What a beta-strand surface with charged edges asks of a nanobody

How does a small protein hold on to a surface that is greasy in the middle and charged around the rim? That is the problem here. The target is a DUF560 domain-containing protein from Avibacterium paragallinarum, and the site combines strands bearing aromatic and aliphatic side chains with loops that offer charges, polar groups and exposed backbone. A binder must bury something oily without leaving its own charges unpaired. Structures and binding outcomes alike are computed here, and either could be wrong.

The target sequence: MGCRSLLKKHFLNVQFEQKHLFYNAGYSAIDKADISSLYASWYYTPTNNTTLFTGFDGIYRKVKEKTNSYKMLGARFGLYHQFNEKLDLTLLASIKSTRYLQHNAILETKRKDNHFIYQAILSFPNVFYKGITPNVIIKRTHNHSNVDWLYSYKQTELQFNVSFVF

The binder is a nanobody, which meets the target mainly through three loops, CDR1, CDR2 and CDR3. Residues are numbered sequentially along each chain.

The starting nanobody: QVQLQESGGGLEQPGGSLRLSCATSGVLFRVEKIGWYRQAPGKQRELVATFYNRRYTDYADFVEGRFTISRDNAKNTVYLQMNGLRPEDTAVYYCHAKGKDVFYQGKSDYWGQGTQVTVSS

Co-folded model of the target and the binder:
Amino acid sequence: MGCRSLLKKHFLNVQFEQKHLFYNAGYSAIDKADISSLYASWYYTPTNNTTLFTGFDGIYRKVKEKTNSYKMLGARFGLYHQFNEKLDLTLLASIKSTRYLQHNAILETKRKDNHFIYQAILSFPNVFYKGITPNVIIKRTHNHSNVDWLYSYKQTELQFNVSFVF
Amino acid sequence: QVQLQESGGGLEQPGGSLRLSCATSGVLFRVEKIGWYRQAPGKQRELVATFYNRRYTDYADFVEGRFTISRDNAKNTVYLQMNGLRPEDTAVYYCHAKGKDVFYQGKSDYWGQGTQVTVSS
């Protein structure tokens, strides 16, 4: 087992997506969106129990109303670790920067947002009947906008859920 | 993003043995279920043997102790050792995995192409 190639521990994925969304109805303002997205990800598995993740995202969203059009750049980071057959940990961090393309006269600015998410997940596979996995999730979100009075916020979530596999 | 490739099927006599292999490729690090199903002509696909959460094994009643599921995590491979083969074991055997990439939302069920097992009568 000590002879494994380091190149086999790496997985890279790049995905480009182009979406054209439009609504053809009797409404006078036909809404359409052109969305170009680039996603790149890198997974590194230094051991069978550990995975590291780095991801980059680029999104260009163009809609008819330019004050709602934006560019977004993001980075995501992750750690997955299996401590034993009954306990996994997942840590995630996400940073994204959204820049709106046009000055909004009502807001008196071009909107700029910086969005941060930090998340920890404890998973308890094999603690109960087979196929049942309880999870505990803590998530902290921090959105900072230059339109502070309307779009800035902070949020902490604590979630408990159960996954079933049949 | 994840591919399952079966091998080891073939023609065998009653009472014979075969060992099926399912190699996984791609990133499948949070596996909730992985194992084997089979489908005979004109019948519904049915579970043969599976691991749950990388630990618990389960076997269909018709296996009657004749098959053993095992795994080699270093090779990312799951095996089905089939002993005491019977004509009614004739079917296409499929590898199945259920798991999620926790860093991206995506497809949660993966199936192989299948491998034919034929037991002559």

Trial 1 made the edits Phe29Thr+Tyr56Val. In CDR1, Phe29 packed against the target's Tyr43 and Tyr80. In CDR2, Tyr56 lay on Asn126 and Lys130 of the target and bonded to the backbone of Asn126. The likely effect of Phe29Thr+Tyr56Val was that predicted binding got neither stronger nor weaker, so the start remained the best design so far. Thr29 moved to the target's Thr51, while Val56 kept only Lys130. Binder Val102 also reached the target's Tyr80, which may have offset some of the loss.

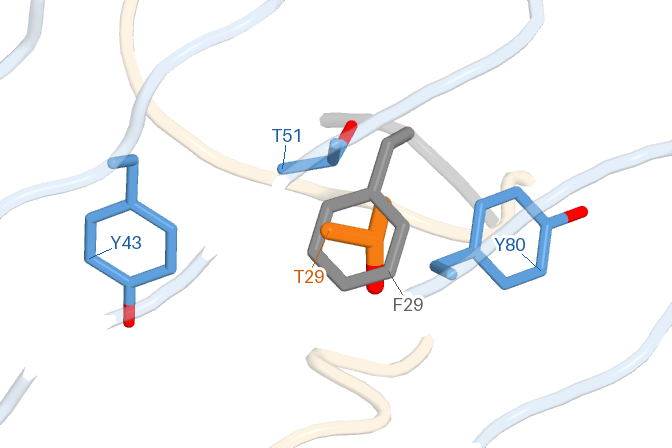
Close-up of Phe29Thr, with the old side chain gray, the new one orange and the target's Tyr43, Thr51 and Tyr80 blue. Dashes in these pictures mark polar contacts in a single prediction; the text counts only contacts that most of the models share.

Trial 2 made Lys33Arg+Arg55Thr+Phe103Thr on that same design. Lys33 in CDR1 packed on the target's Val165 and Phe166 and bonded to the backbone of Phe166. Arg55 in CDR2 formed a salt bridge with the target's Glu85. Phe103 in CDR3 sat among the target's Tyr43, Phe53, Gly78, Leu79 and Leu92. The predicted grip of the variant was looser than before, and the edits were dropped. The model gave no dependable placement for the new residues. Threonine is small and uncharged, so it probably could neither fill the space of Phe103 nor pair with Glu85; the trial can't divide the blame.

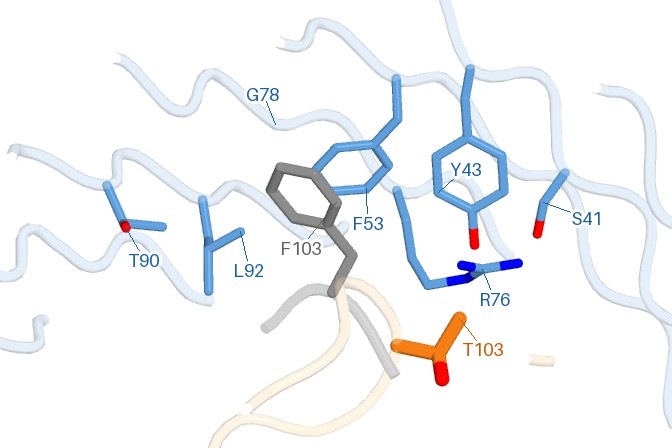
Close-up of Phe103Thr, with the target's Ser41, Tyr43, Phe53, Arg76, Gly78, Thr90 and Leu92 drawn.

Trial 3 made Leu28Ser+Tyr104Glu. Leu28 in CDR1 had no steady contact with the target, and Tyr104 in CDR3 only grazed the target's Ser41 and Tyr43. Computed Leu28Ser+Tyr104Glu against the best design so far: predicted positive for binding, and both edits were carried forward. Glu104 now hydrogen-bonded to Ser41 and Tyr43 and packed on Phe53, while Ser28 made only slight contact with Thr51. A charged, polar side chain probably suits those hydroxyl groups, though the two edits were not separated.

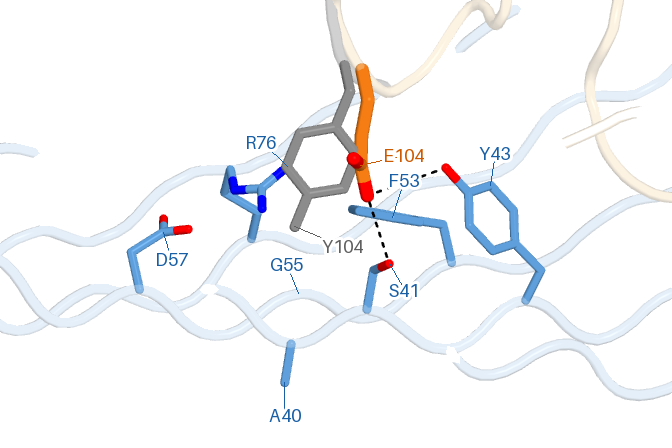
Close-up of Tyr104Glu, with the target's Ala40, Ser41, Tyr43, Phe53, Gly55, Asp57 and Arg76 drawn.

Trial 4 made Phe29Leu+Arg30Gly. In the best design so far, Phe29 no longer held a steady contact, while its neighbor Arg30 hydrogen-bonded to the target's Ser123. The likely effect of Phe29Leu+Arg30Gly was that predicted binding got weaker, and neither edit was kept. Leu29 packed on the target's Thr51 and Tyr80, and Gly30 bonded to Tyr80 through its backbone. But glycine has no side chain to offer Ser123, and binder Asp101 also let go of the target's Tyr43. Either loss might have contributed.

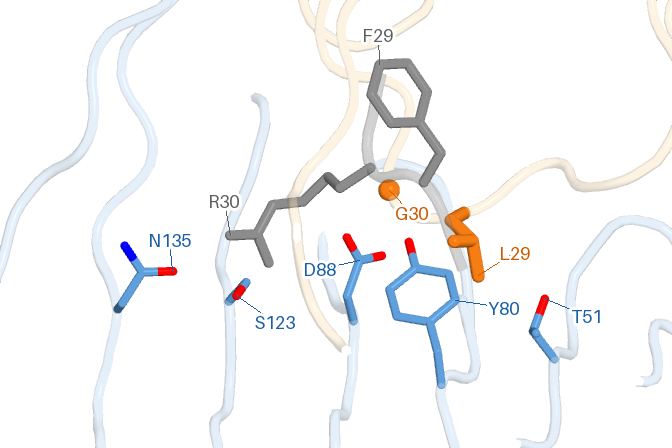
Close-up of Arg30Gly and Phe29Leu, with the target's Thr51, Tyr80, Asp88, Ser123 and Asn135 drawn.

Trial 5 made Asn53Val+Arg54Phe+Glu104Asp. In CDR2, Asn53 packed on the target's Pro125, bonded to Asn126 through its backbone and hydrogen-bonded to Thr133; Arg54 hydrogen-bonded to Gln82. Glu104 had the contacts gained in trial 3. The variant's predicted grip was far looser than before, and the edits were discarded. No reliable placement emerged for the replacements. Valine and phenylalanine have no polar side-chain group to replace those hydrogen bonds, a plausible part of the cause, but the share of each edit is unknown.

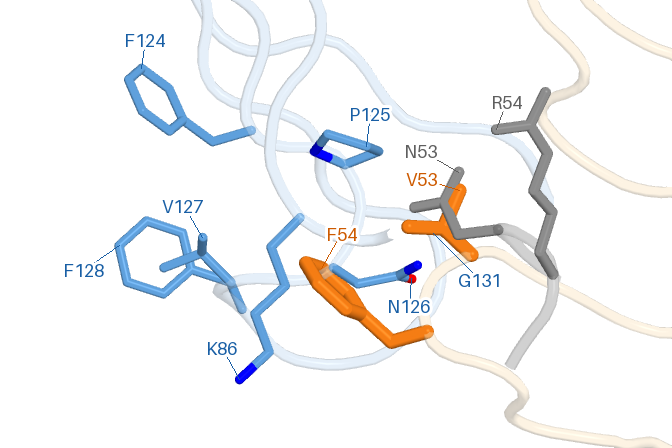
Close-up of Asn53Val and Arg54Phe, the variant laid onto the earlier design's pose, with the target's Lys86, Phe124, Pro125, Asn126, Val127, Phe128 and Gly131 drawn.

Trial 6 made a single edit, Lys33Leu. Lys33 still packed on the target's Val165 and Phe166 and bonded to the backbone of Phe166. Computed Lys33Leu against the best design so far: predicted negative for binding, so Lys33 stayed. Leu33 touched Val165 alone, and binder Glu104 lost its bond to the target's Ser41. Leucine can't form the hydrogen bond that lysine made, which probably hurt in this setting.

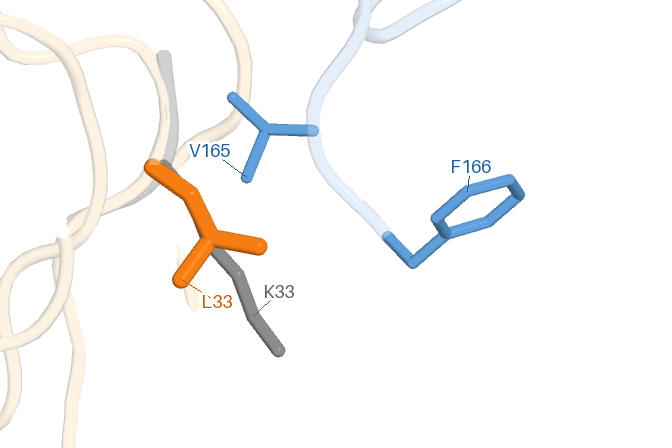
Close-up of Lys33Leu, with the target's Val165 and Phe166 drawn.

Trial 7 made Arg30Lys+Phe103Leu. Arg30 held the target's Ser123, and Phe103 was now buried among Tyr43, Thr51, Phe53, Gly78, Leu79, Tyr80 and Leu92 of the target. The likely effect of Arg30Lys+Phe103Leu was that predicted binding got weaker, and both edits were dropped. The model could not place either new side chain with confidence. Leucine is oily but smaller than phenylalanine and not aromatic, so it may have filled the site less well; the lysine edit could also have played a part.

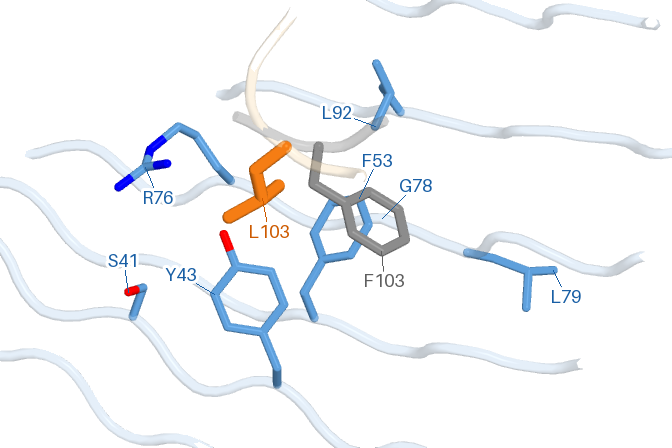
Close-up of Phe103Leu, with the target's Ser41, Tyr43, Phe53, Arg76, Gly78, Leu79 and Leu92 drawn.

Trial 8 made Arg30Ile+Lys33Asp+Val102Leu. Arg30 and Lys33 had the contacts already described, and Val102 in CDR3 packed on the target's Tyr80 and Thr90. The variant's predicted grip was no tighter or looser than before, so the best design so far stood. The whole binder shifted. Ile30 packed on Tyr80, Leu102 spread over Tyr43, Thr51, Phe53 and Tyr80, and binder Arg54 paired with the target's Asp88. Meanwhile Asp33 scarcely met Val165, and binder Gln1 and Glu32 lost contacts. Gains and losses may have canceled.

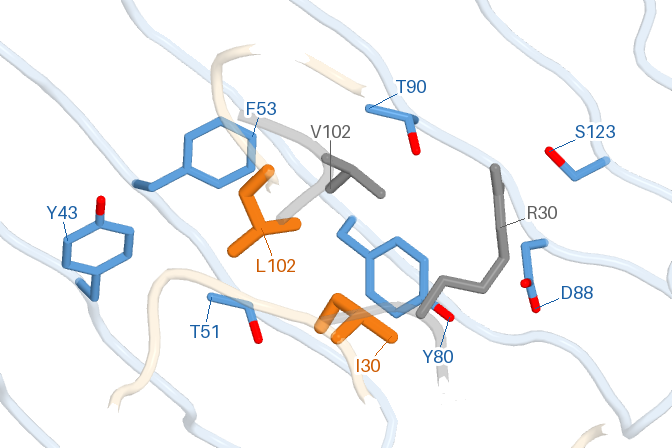
Close-up of Val102Leu and Arg30Ile, with the target's Tyr43, Thr51, Phe53, Tyr80, Asp88, Thr90 and Ser123 drawn.

Trial 9 made Glu32Thr alone. Glu32, in CDR1, packed on the target's Val165. Computed Glu32Thr against the best design so far: predicted negative for binding, and Glu32 was retained. Thr32 still packed on Val165, so the direct contact doesn't explain the result. The binder did shift, however: its Val27 left the target's Phe11 and Tyr43 for Asn48 and Asn49, and Lys33 lost Val165. Those indirect changes may matter more.

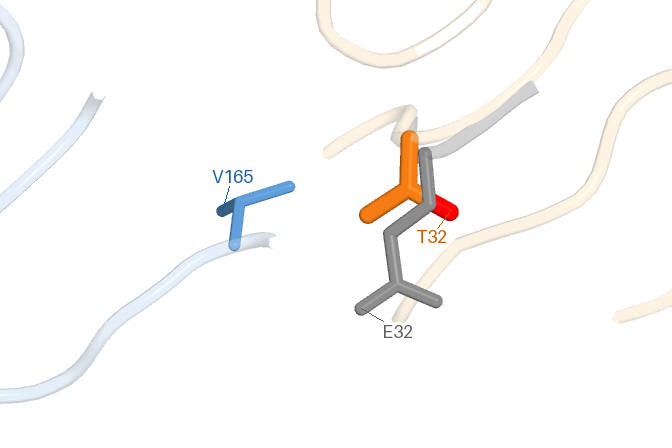
Close-up of Glu32Thr, the old binder laid onto the new pose, with the target's Val165 drawn.

Trial 10 made Phe29Leu+Lys33Leu+Tyr52Ile. Phe29 had no steady contact, Lys33 had its usual ones, and Tyr52 in CDR2 packed on the target's Lys130 and Phe166. The likely effect of Phe29Leu+Lys33Leu+Tyr52Ile was that predicted binding got stronger, and all three edits were carried forward. Leu33 and Ile52 both packed on Val165, while Leu29 found no steady partner. Two oily side chains may suit that valine, but the contact list alone doesn't settle it. Lys33Leu had fared worse by itself, so its neighbors matter.

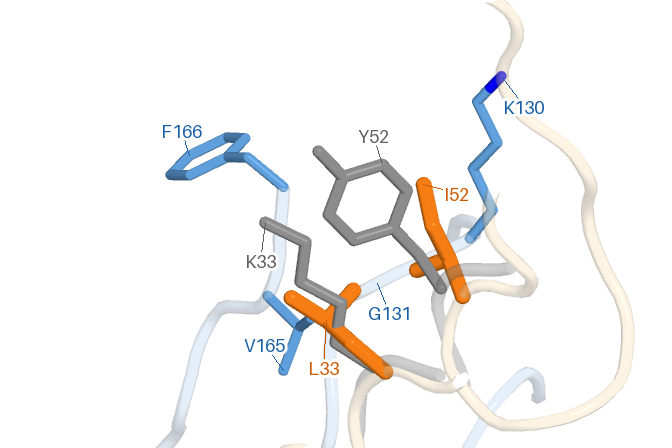
Close-up of Tyr52Ile and Lys33Leu, with the target's Lys130, Gly131, Val165 and Phe166 drawn.

Trial 11 made Lys100Tyr+Val102Pro, both in CDR3. Lys100 had no steady contact; Val102 packed on the target's Tyr80 and Thr90. The variant's predicted grip was tighter than before, and both edits were kept. Pro102 touched the same two residues, and Tyr100 touched nothing steadily. Elsewhere, binder Leu29 packed on Tyr43 and Lys107 bonded to the backbone of Phe164, yet Glu104 lost its contacts with Ser41, Tyr43 and Phe53. These mixed changes don't explain the gain.

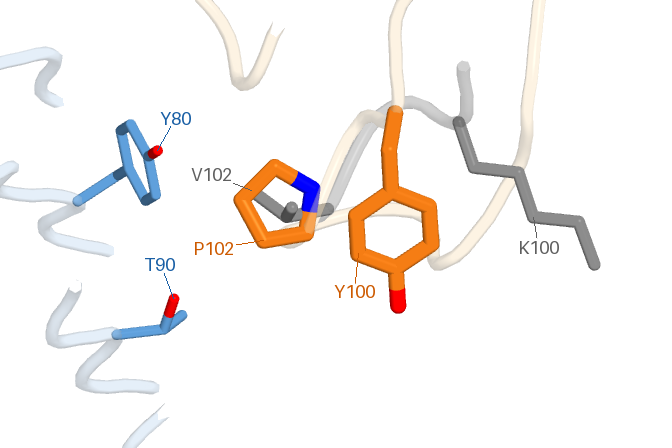
Close-up of Val102Pro and Lys100Tyr, with the target's Tyr80 and Thr90 drawn.

Trial 12 made Arg30Gly+Lys98Arg. Arg30 now packed on the target's Tyr80 as well as bonding to Ser123; Lys98 in CDR3 had no steady contact. Computed Arg30Gly+Lys98Arg against the best design so far: predicted negative for binding, so neither edit stayed. Gly30 hardly met Tyr80, and Arg98 only brushed Phe166. Binder Ser28 also lost its backbone bonds to Thr45 and Thr51. The missing arginine side chain is a likely contributor.

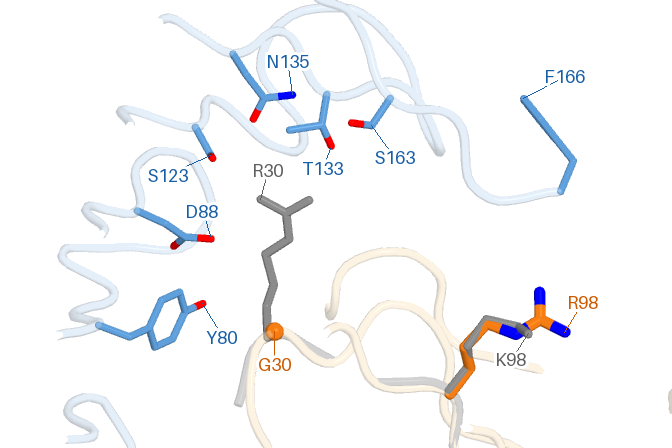
Close-up of Arg30Gly and Lys98Arg, with the target's Tyr80, Asp88, Ser123, Thr133, Asn135, Ser163 and Phe166 drawn.

Trial 13 made Gly26Asn+Phe103Asn. Gly26, at the start of CDR1, just grazed the target's Leu6, while Phe103 remained buried among the target's aromatic and aliphatic side chains. The likely effect of Gly26Asn+Phe103Asn was that predicted binding got much weaker, and both edits were rejected. Neither asparagine had a trustworthy placement. A polar side chain is poorly matched to such oily surroundings, which probably contributed, though Gly26Asn was not tested apart.

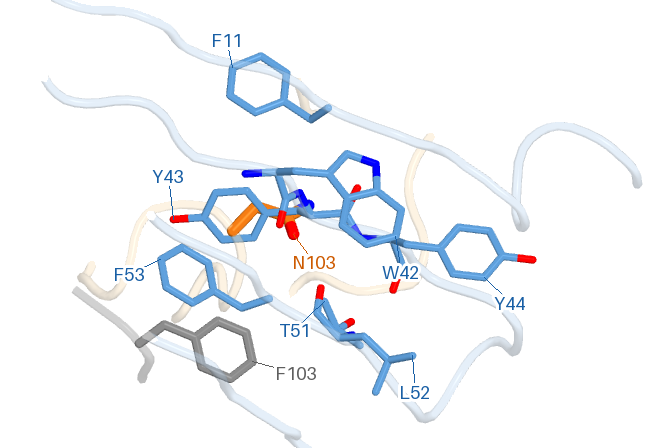
Close-up of Phe103Asn, the variant laid onto the earlier design's pose, with the target's Phe11, Trp42, Tyr43, Tyr44, Thr51, Leu52 and Phe53 drawn.

Trial 14 made Tyr56Ser+Lys98Arg+Gly99Ile. Tyr56 packed on the target's Asn126 and Lys130; Lys98 and Gly99 had no steady contacts. The variant's predicted grip was tighter than before, and the three edits were carried forward. Ser56 kept Lys130, Arg98 made slight contact with Val165, and Ile99 touched nothing steadily. Nearby, binder Thr57 gained a backbone bond to Lys130, and Ile52 reached Phe166. The smaller serine may have let CDR2 settle closer, but the edits were not separated.

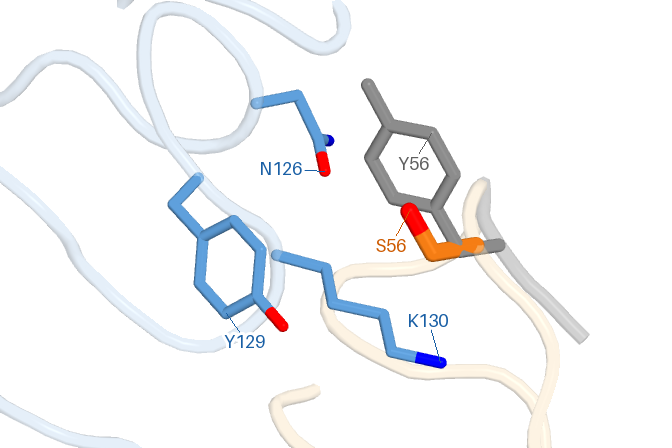
Close-up of Tyr56Ser, with the target's Asn126, Tyr129 and Lys130 drawn.

Trial 15 made Val31Thr alone, at a CDR1 position with no steady target contact. Computed Val31Thr against the best design so far: predicted positive for binding, and the edit was kept. Thr31 touched nothing steadily either. Around it, binder Ser28 regained its backbone bond to Thr45, Arg30 packed on Tyr80 again, and Asn53 bonded to Thr133. Any benefit was presumably indirect, and the contacts don't show how it arose.

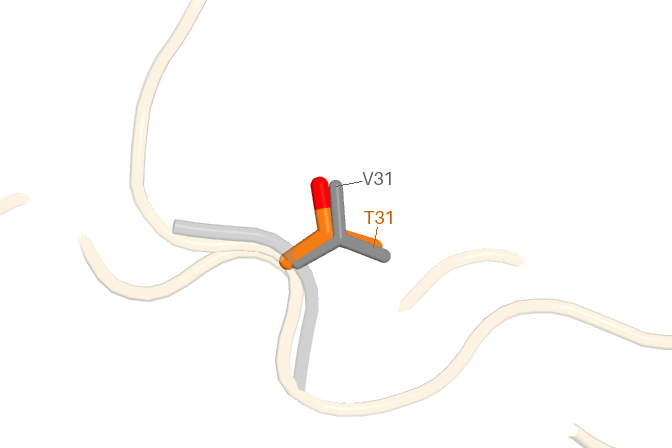
Close-up of Val31Thr, with no target residue close enough to be drawn.

Trial 16 made Arg30Gly+Arg55Glu+Asp101Asn. Arg30 now also formed a salt bridge with the target's Asp88. Arg55 paired with Glu85, despite nearby Lys86, and Asp101 in CDR3 packed on and hydrogen-bonded to Tyr43. The likely effect of Arg30Gly+Arg55Glu+Asp101Asn was that predicted binding got much weaker, and all three were dropped. Gly30 and Glu55 had only slight contacts left, while Asn101 kept its hydrogen bond. Placing Glu55 near Glu85 replaced attraction with repulsion, a probable cost alongside the loss of Arg30.

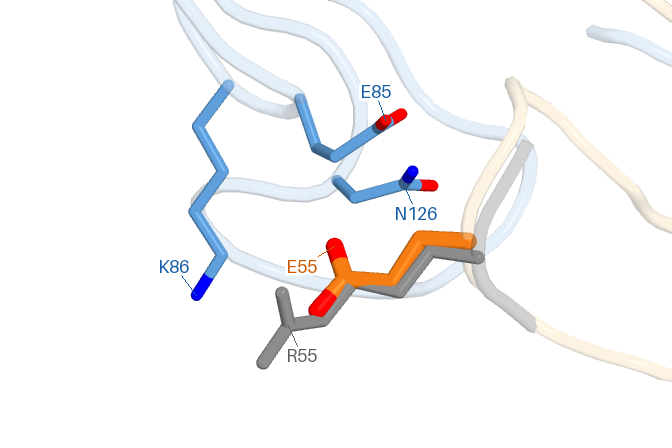
Close-up of Arg55Glu, with the target's Glu85, Lys86 and Asn126 drawn.

Trial 17 made Arg30Ser+Glu32Ile+Asp58Pro. Arg30 held Tyr80, Asp88 and Ser123 of the target, Glu32 packed on Val165, and Asp58 in CDR2 came only marginally near Lys130. The variant's predicted grip was far looser than before, and the edits were not adopted. None of the new residues had a dependable placement. Serine is short and uncharged, so it can't replace arginine's pairing with Asp88, but the other two edits may share the blame.

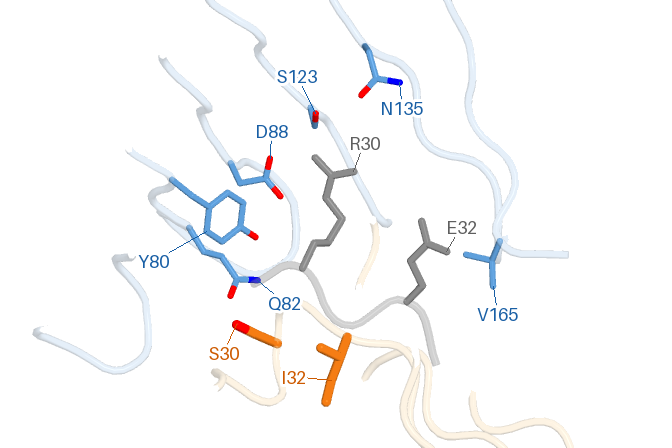
Close-up of Arg30Ser and Glu32Ile, the variant laid onto the earlier design's pose, with the target's Tyr80, Gln82, Asp88, Ser123, Asn135 and Val165 drawn.

The best design overall was the one from trial 15, with predicted binding far stronger than the start's: QVQLQESGGGLEQPGGSLRLSCATSGVSLRTELIGWYRQAPGKQRELVATFINRRSTDYADFVEGRFTISRDNAKNTVYLQMNGLRPEDTAVYYCHARIYDPFEQGKSDYWGQGTQVTVSS

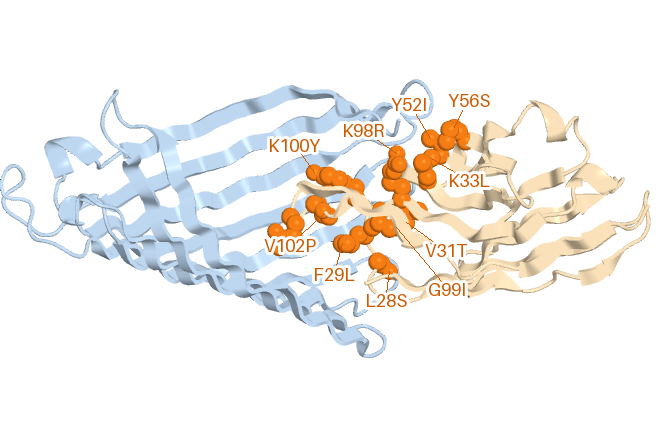
The whole final complex, with the target pale blue, the binder pale orange and the side chains that differ from the start shown as orange spheres.

So what does this target want from a binder? The predictions favor a large aromatic at position 103, buried among the target's Tyr43, Phe53, Leu79, Tyr80 and Leu92. Threonine, leucine and asparagine there all came with weaker predicted binding, though always beside other edits. They also favor arginine at 30, facing Tyr80, Asp88 and Ser123: no replacement helped, although one combination broke even. Arginine at 55 suits Glu85, and a negative charge there looks unwise. Polar residues at 53 and 54 fit the bonds to Asn126, Thr133 and Gln82, on the evidence of one combined trial.

Near Val165 and Phe166, oily side chains at 33 and 52 look favorable together, but leucine at 33 failed to help alone. Glu32 is worth keeping, since threonine alone was predicted to weaken binding. Glutamate at 104 arrived with a gain and ended in a salt bridge with the target's Arg76. Small serine at 56 and proline at 102 came with gains too, their own shares unproven. Threonine at 31, tested alone, is a reminder that a residue need not touch the target to matter. Above all, the predictions advise against putting small or polar side chains in the oily center, or giving up charges that already have partners.